# Design review: a minibinder against a Sphingomonadaceae ferredoxin

Target, a ferredoxin from Sphingomonadaceae or one domain of it: MAAHRQCVETATYAIGQDRSAESAKRIAILLDCAELCQVTANSMLRKSSQHALLCEACARLCENCAEACLSKDSDAVMRNCATICRDCARACRDMASMRM

Starting binder, 83 residues: SALNQPIFAAVMAPITIMIAFKLMNSKDPKVQKLKEKFEKLRAKVTAAIAAVKGGDEENAPSEEEAEELLDELEELLRELEES

The site was largely helical. The binder's first helix lay along a hydrophobic stretch of the target that included Leu30, Cys37, Met44, Ile84, Cys88 and Met95. Its second helix met a polar edge formed by target Glu35, Gln38 and Asn42. All structures and the effects of all edits were computed, not measured.

## T46Q

Binder Thr46, in helix 2, hydrogen-bonded to target Gln38. T46Q was expected to leave affinity about intact. The longer glutamine only grazed Gln38, suggesting that the hydrogen bond was dispensable. The starting design was retained.

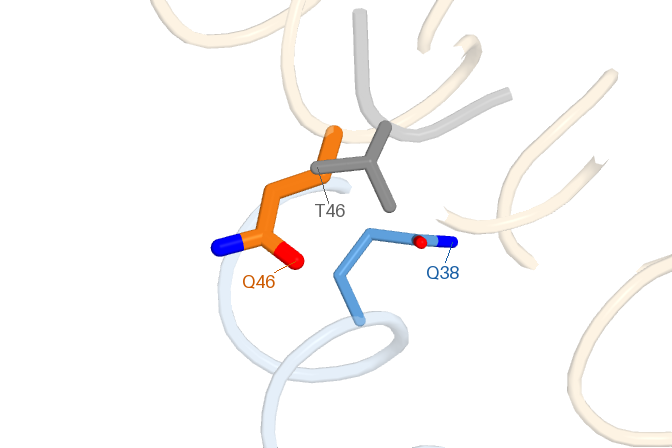
T46Q, with the old side chain in gray, the new one in orange and target Gln38 in blue. Throughout, dashed lines are the polar contacts of just the one model drawn; the description keeps to bonds found in a majority of the models.

## F21T

Binder Phe21, in helix 1, rested against target Met44 and Met95. The F21T mutant showed essentially unchanged predicted binding and was not kept. Threonine retained only the Met95 contact, so the large hydrophobic ring probably contributed little.

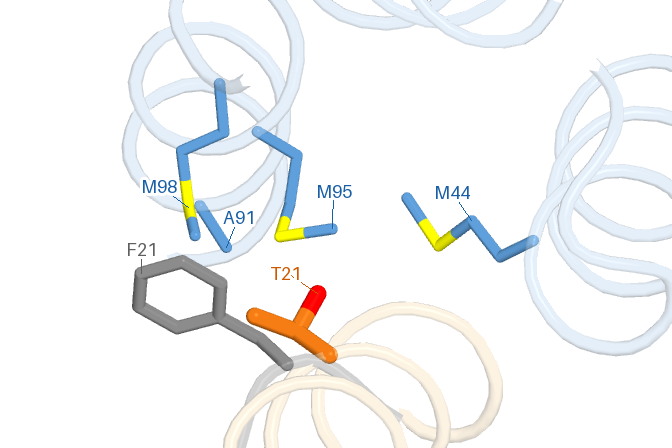
F21T beside target Met44, Ala91, Met95 and Met98.

## L23K

Binder Leu23, in helix 1, had no consistent contact with the target. The L23K mutant was predicted to bind far less tightly than the starting design and was dropped. It could not be placed reliably on the target, so contacts did not explain the loss.

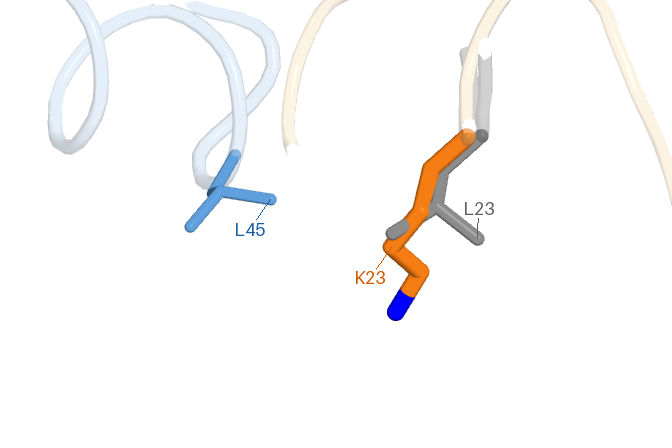
L23K near target Leu45.

## A9Y

Binder Ala9, in helix 1, lightly touched target Leu31 and Ala34. The A9Y mutant was modelled as a stronger binder and became the best design so far. Tyrosine itself only brushed Ala34, but the binder shifted, and its Ile7 left target Met78 for Val8, Ala11 and Thr12. The gain may have come from this repositioning.

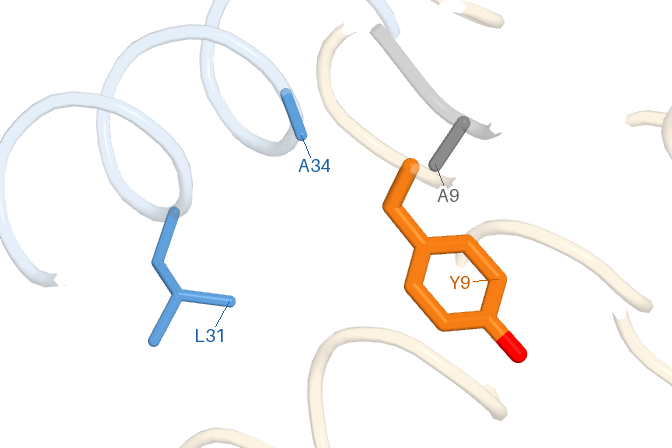
A9Y beside target Leu31 and Ala34.

## F21H

Binder Phe21 now leaned on target Met95 alone. F21H was expected to raise affinity and was carried forward. Histidine contacted target Ala91, Asp94 and Met95 and hydrogen-bonded to Asp94. Since threonine had brought no gain, the likely advantage was a ring that could both pack and reach the carboxylate with a hydrogen-bond donor.

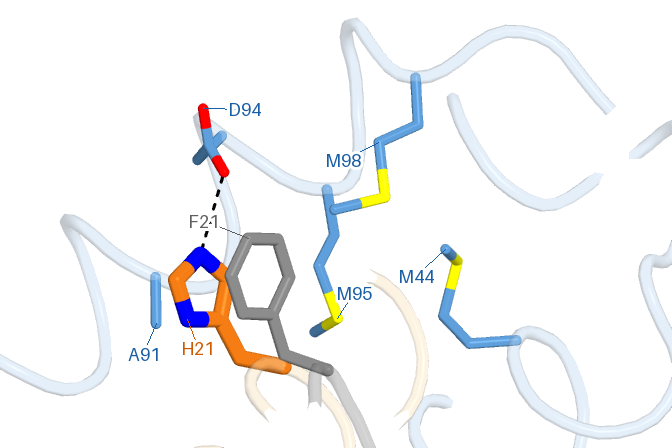
F21H among target Met44, Ala91, Asp94, Met95 and Met98.

## I49Y

Binder Ile49, in helix 2, sat against target Ala34 and Glu35. The I49Y mutant showed much poorer predicted binding and was discarded. Tyrosine reached target Leu31 and Gln38 and hydrogen-bonded to Glu35, but left Ala34, while binder Thr16 lost its hydrogen bond to target Gln38. The ring was probably too bulky for this space.

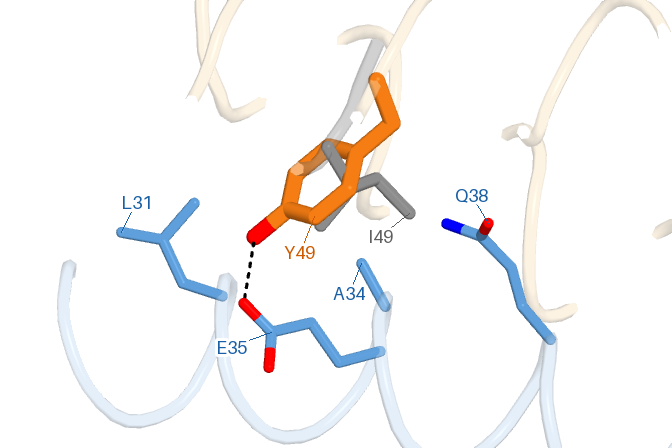
I49Y with target Leu31, Ala34, Glu35 and Gln38.

## H21Y and M24E

In helix 1, binder His21 hydrogen-bonded to target Asp94, and binder Met24 lay among target Met44, Lys47, Met98 and Met100. The double mutant was predicted to bind far less tightly than the best design so far and was dropped. Both new residues touched target Met95, and Glu24 formed a salt bridge with target Lys47. The Asp94 bond and Met24's hydrophobic contacts were gone, and either loss could have been responsible.

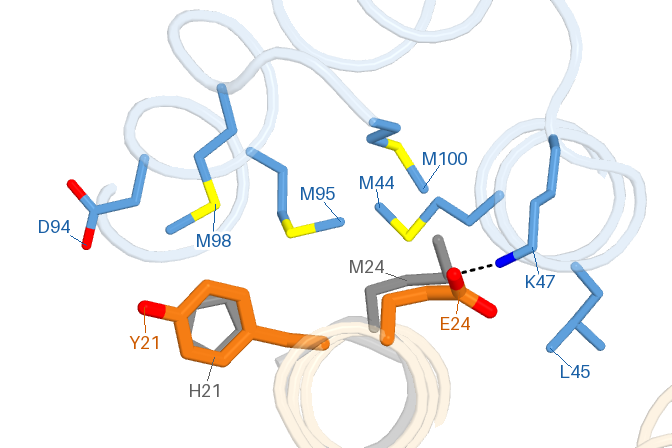
H21Y and M24E near target Met44, Lys47, Asp94, Met95, Met98 and Met100.

## T16K and E74Y

Binder Thr16, in helix 1, hydrogen-bonded to target Gln38, while binder Glu74, in helix 3, grazed target His4 and Arg5. The mutant was modelled as a far weaker binder and was set aside. No reliable binding arrangement emerged, leaving the cause and each edit's share unknown.

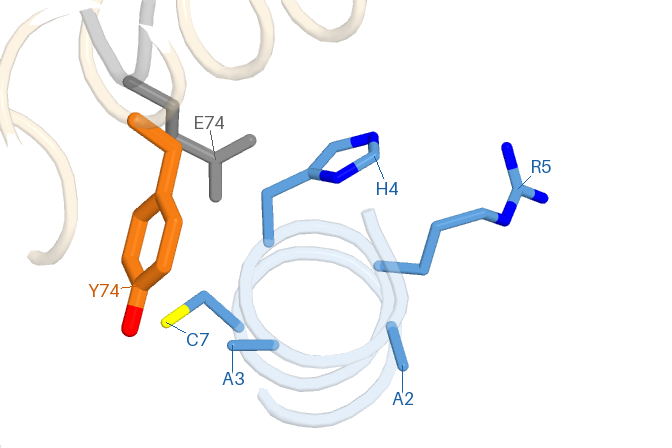
E74Y near target His4, Arg5 and Cys7.

## P14I and N25I

In helix 1, binder Pro14 nestled against target Ile84 and Cys88, and binder Asn25 skimmed target Asp94 and Met98. Together the edits were expected to lower affinity sharply, and neither was kept. The mutant's placement was uncertain. Isoleucine may have fitted poorly where compact proline had sat, but that edit was not tested alone.

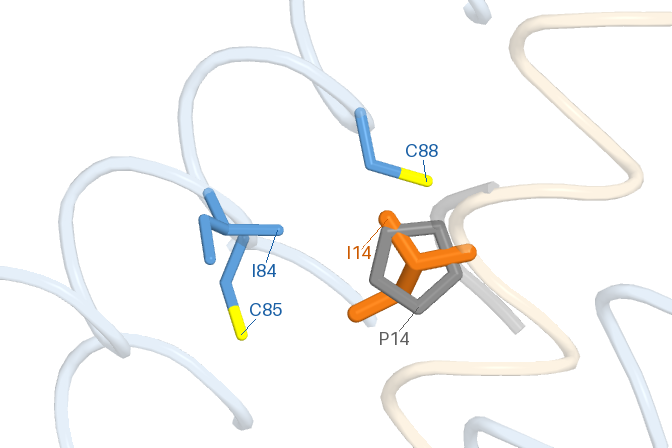
P14I beside target Ile84, Cys85 and Cys88.

## M18K

Binder Met18, in helix 1, made glancing contact with target Asp87, Cys88 and Ala91. The M18K mutant showed poorer predicted binding and was rejected. Lysine formed a salt bridge with target Asp87, but binder Ile17 lost target Cys58 and Cys88. The new charge pair apparently did not compensate for the rearranged packing next door.

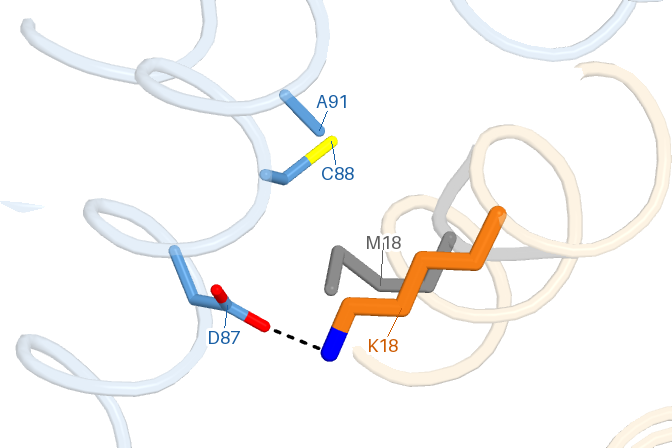
M18K with target Asp87, Cys88 and Ala91.

## F8L and R42E

Binder Phe8, in helix 1, touched target Val8. Binder Arg42, in helix 2, hydrogen-bonded to target Asn42 and the Gln38 backbone. The mutant was predicted to bind far less tightly and was not kept. Leucine preserved the Val8 contact, whereas glutamate, which cannot normally donate hydrogen bonds, lost both bonds. That made R42E the likelier cause, without clearing F8L.

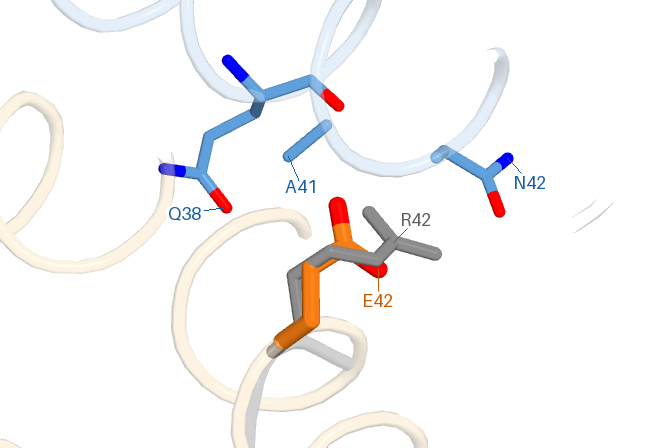
R42E beside target Gln38, Ala41 and Asn42.

## K53Y and L70K

Binder Lys53, in helix 2, touched target Leu31 and formed a salt bridge with Glu35. Binder Leu70, in helix 3, rested on target Arg5. The mutant was modelled as a far weaker binder and was dropped. Tyrosine kept the packing without the salt bridge, Lys70 found no consistent partner, and the binder shifted. Losing a charge pair and placing a positive charge near Arg5 were both plausible costs.

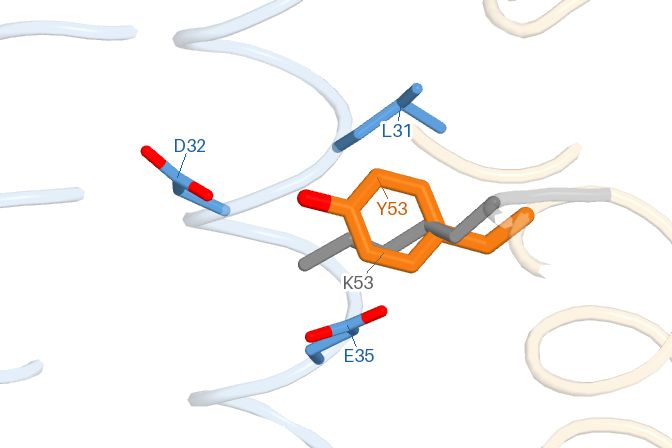
K53Y with target Leu31, Asp32 and Glu35.

## N25Q and D71W

Binder Asn25 skimmed target Asp94 and Met98, while binder Asp71, in helix 3, formed a salt bridge with target Arg5. The pair of edits was expected to raise affinity, and both were carried forward. Gln25 remained peripheral, Trp71 lay against target Arg5, and binder Lys53 gained a salt bridge to target Asp32. Aromatic rings pair well with arginine, which may explain the gain, although neither edit was isolated.

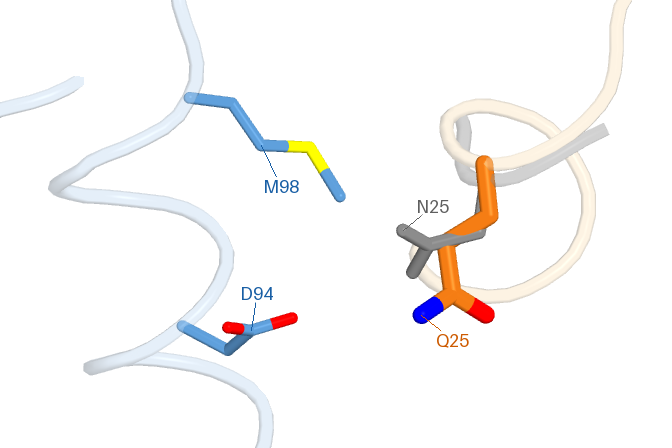
N25Q near target Asp94 and Met98.

## R42S and T46D

Binder Arg42 still hydrogen-bonded to target Gln38 and Asn42, while binder Thr46 now only brushed Gln38. The mutant showed about the same predicted binding as the best design so far and was not adopted. Serine and aspartate each hydrogen-bonded to both target residues, suggesting that other polar groups could together stand in for arginine.

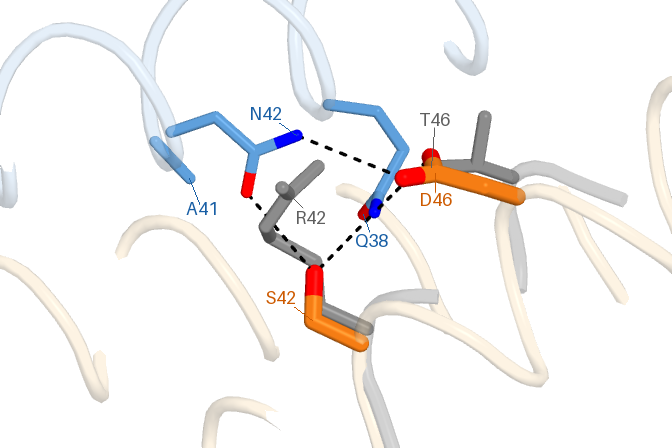
R42S and T46D beside target Gln38, Ala41 and Asn42.

## P6L and K53R

Binder Pro6, in helix 1, contacted target Ile27 and Leu31, and binder Lys53 paired with target Asp32 and Glu35. The mutant was predicted to bind far less tightly and was discarded. Leucine kept proline's partners, while arginine kept Glu35 but lost Asp32. Binder Ile7 and Val11 also lost target Thr12 and Val8, respectively. Either larger side chain may have disturbed the fit.

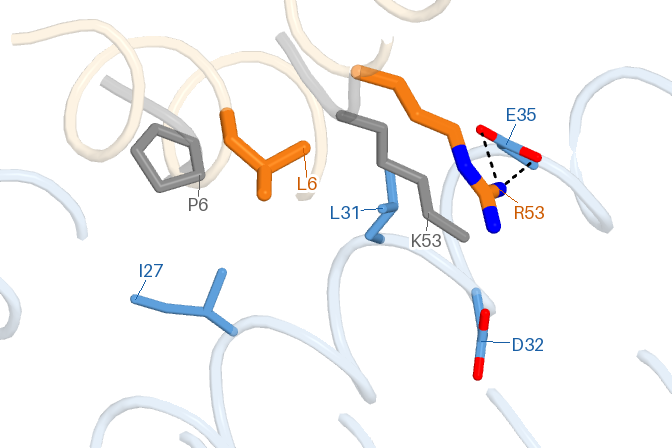
P6L and K53R with target Ile27, Leu31, Asp32 and Glu35.

## T46Q and E57D

Binder Thr46 brushed target Gln38, and binder Glu57, in a loop, had no consistent target contact. The mutant was modelled as a stronger binder, and both edits were kept. Gln46 settled against target Gln38, as did binder Ile49, while Asp57 remained without a partner. T46Q alone had been neutral in the starting design, so the gain could have reflected the changed background, an indirect effect of E57D, or both.

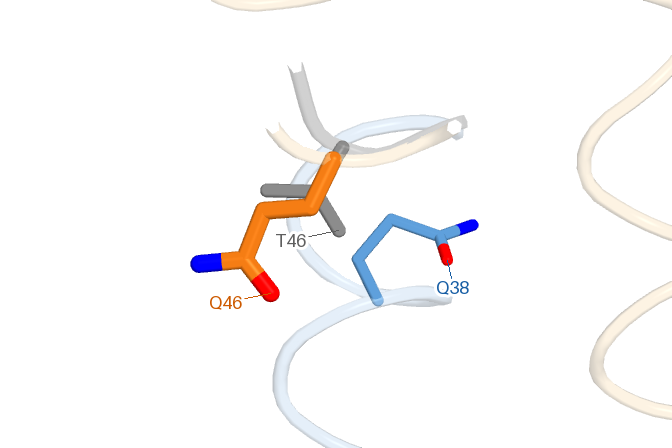
T46Q beside target Gln38.

## The design with A9Y, F21H, N25Q, T46Q, E57D and D71W

Best design overall: SALNQPIFYAVMAPITIMIAHKLMQSKDPKVQKLKEKFEKLRAKVQAAIAAVKGGDDENAPSEEEAEELLWELEELLRELEES

It was predicted to bind far better than the starting design, and its interface was modelled with confidence.

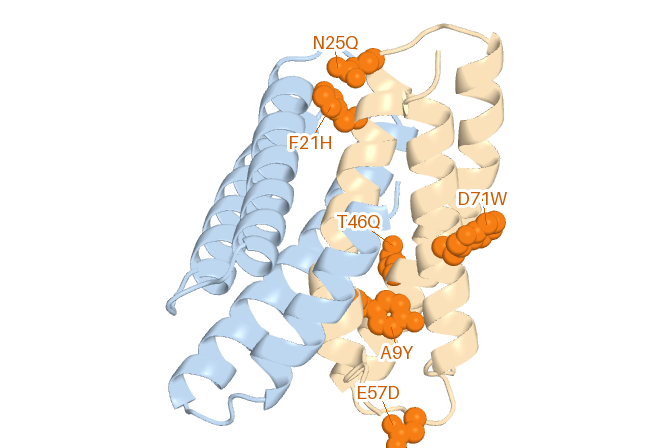
The final complex, with the target in pale blue, the binder in pale orange and the changed side chains as orange spheres.

## What the target wants from a binder

The predictions favored a hydrophobic face on binder helix 1, with Ile7, Phe8 and Val11 against the target's first helix, Pro14 on target Cys88, Ile17 among the target's cysteines and Met24 among its methionines. They also favored tyrosine at binder position 9, apparently for its effect on placement, and histidine at 21, within hydrogen-bonding reach of target Asp94.

Along the polar edge, they favored polar side chains at binder positions 16, 42 and 46 facing target Gln38 and Asn42, isoleucine at 49, and lysine at 53 opposite target Glu35. On helix 3, binder Leu70, Trp71 and Glu74 offered target Arg5 aliphatic, aromatic and acidic partners. Many of these preferences rested on paired edits.

The predictions argued against lysine at binder positions 18 and 23 and tyrosine at 49, and less certainly against glutamate at 24 or 42 and replacing Pro6 or Pro14. A new salt bridge or hydrogen bond was not enough to improve predicted binding in several mutants that gave up existing packing to make it.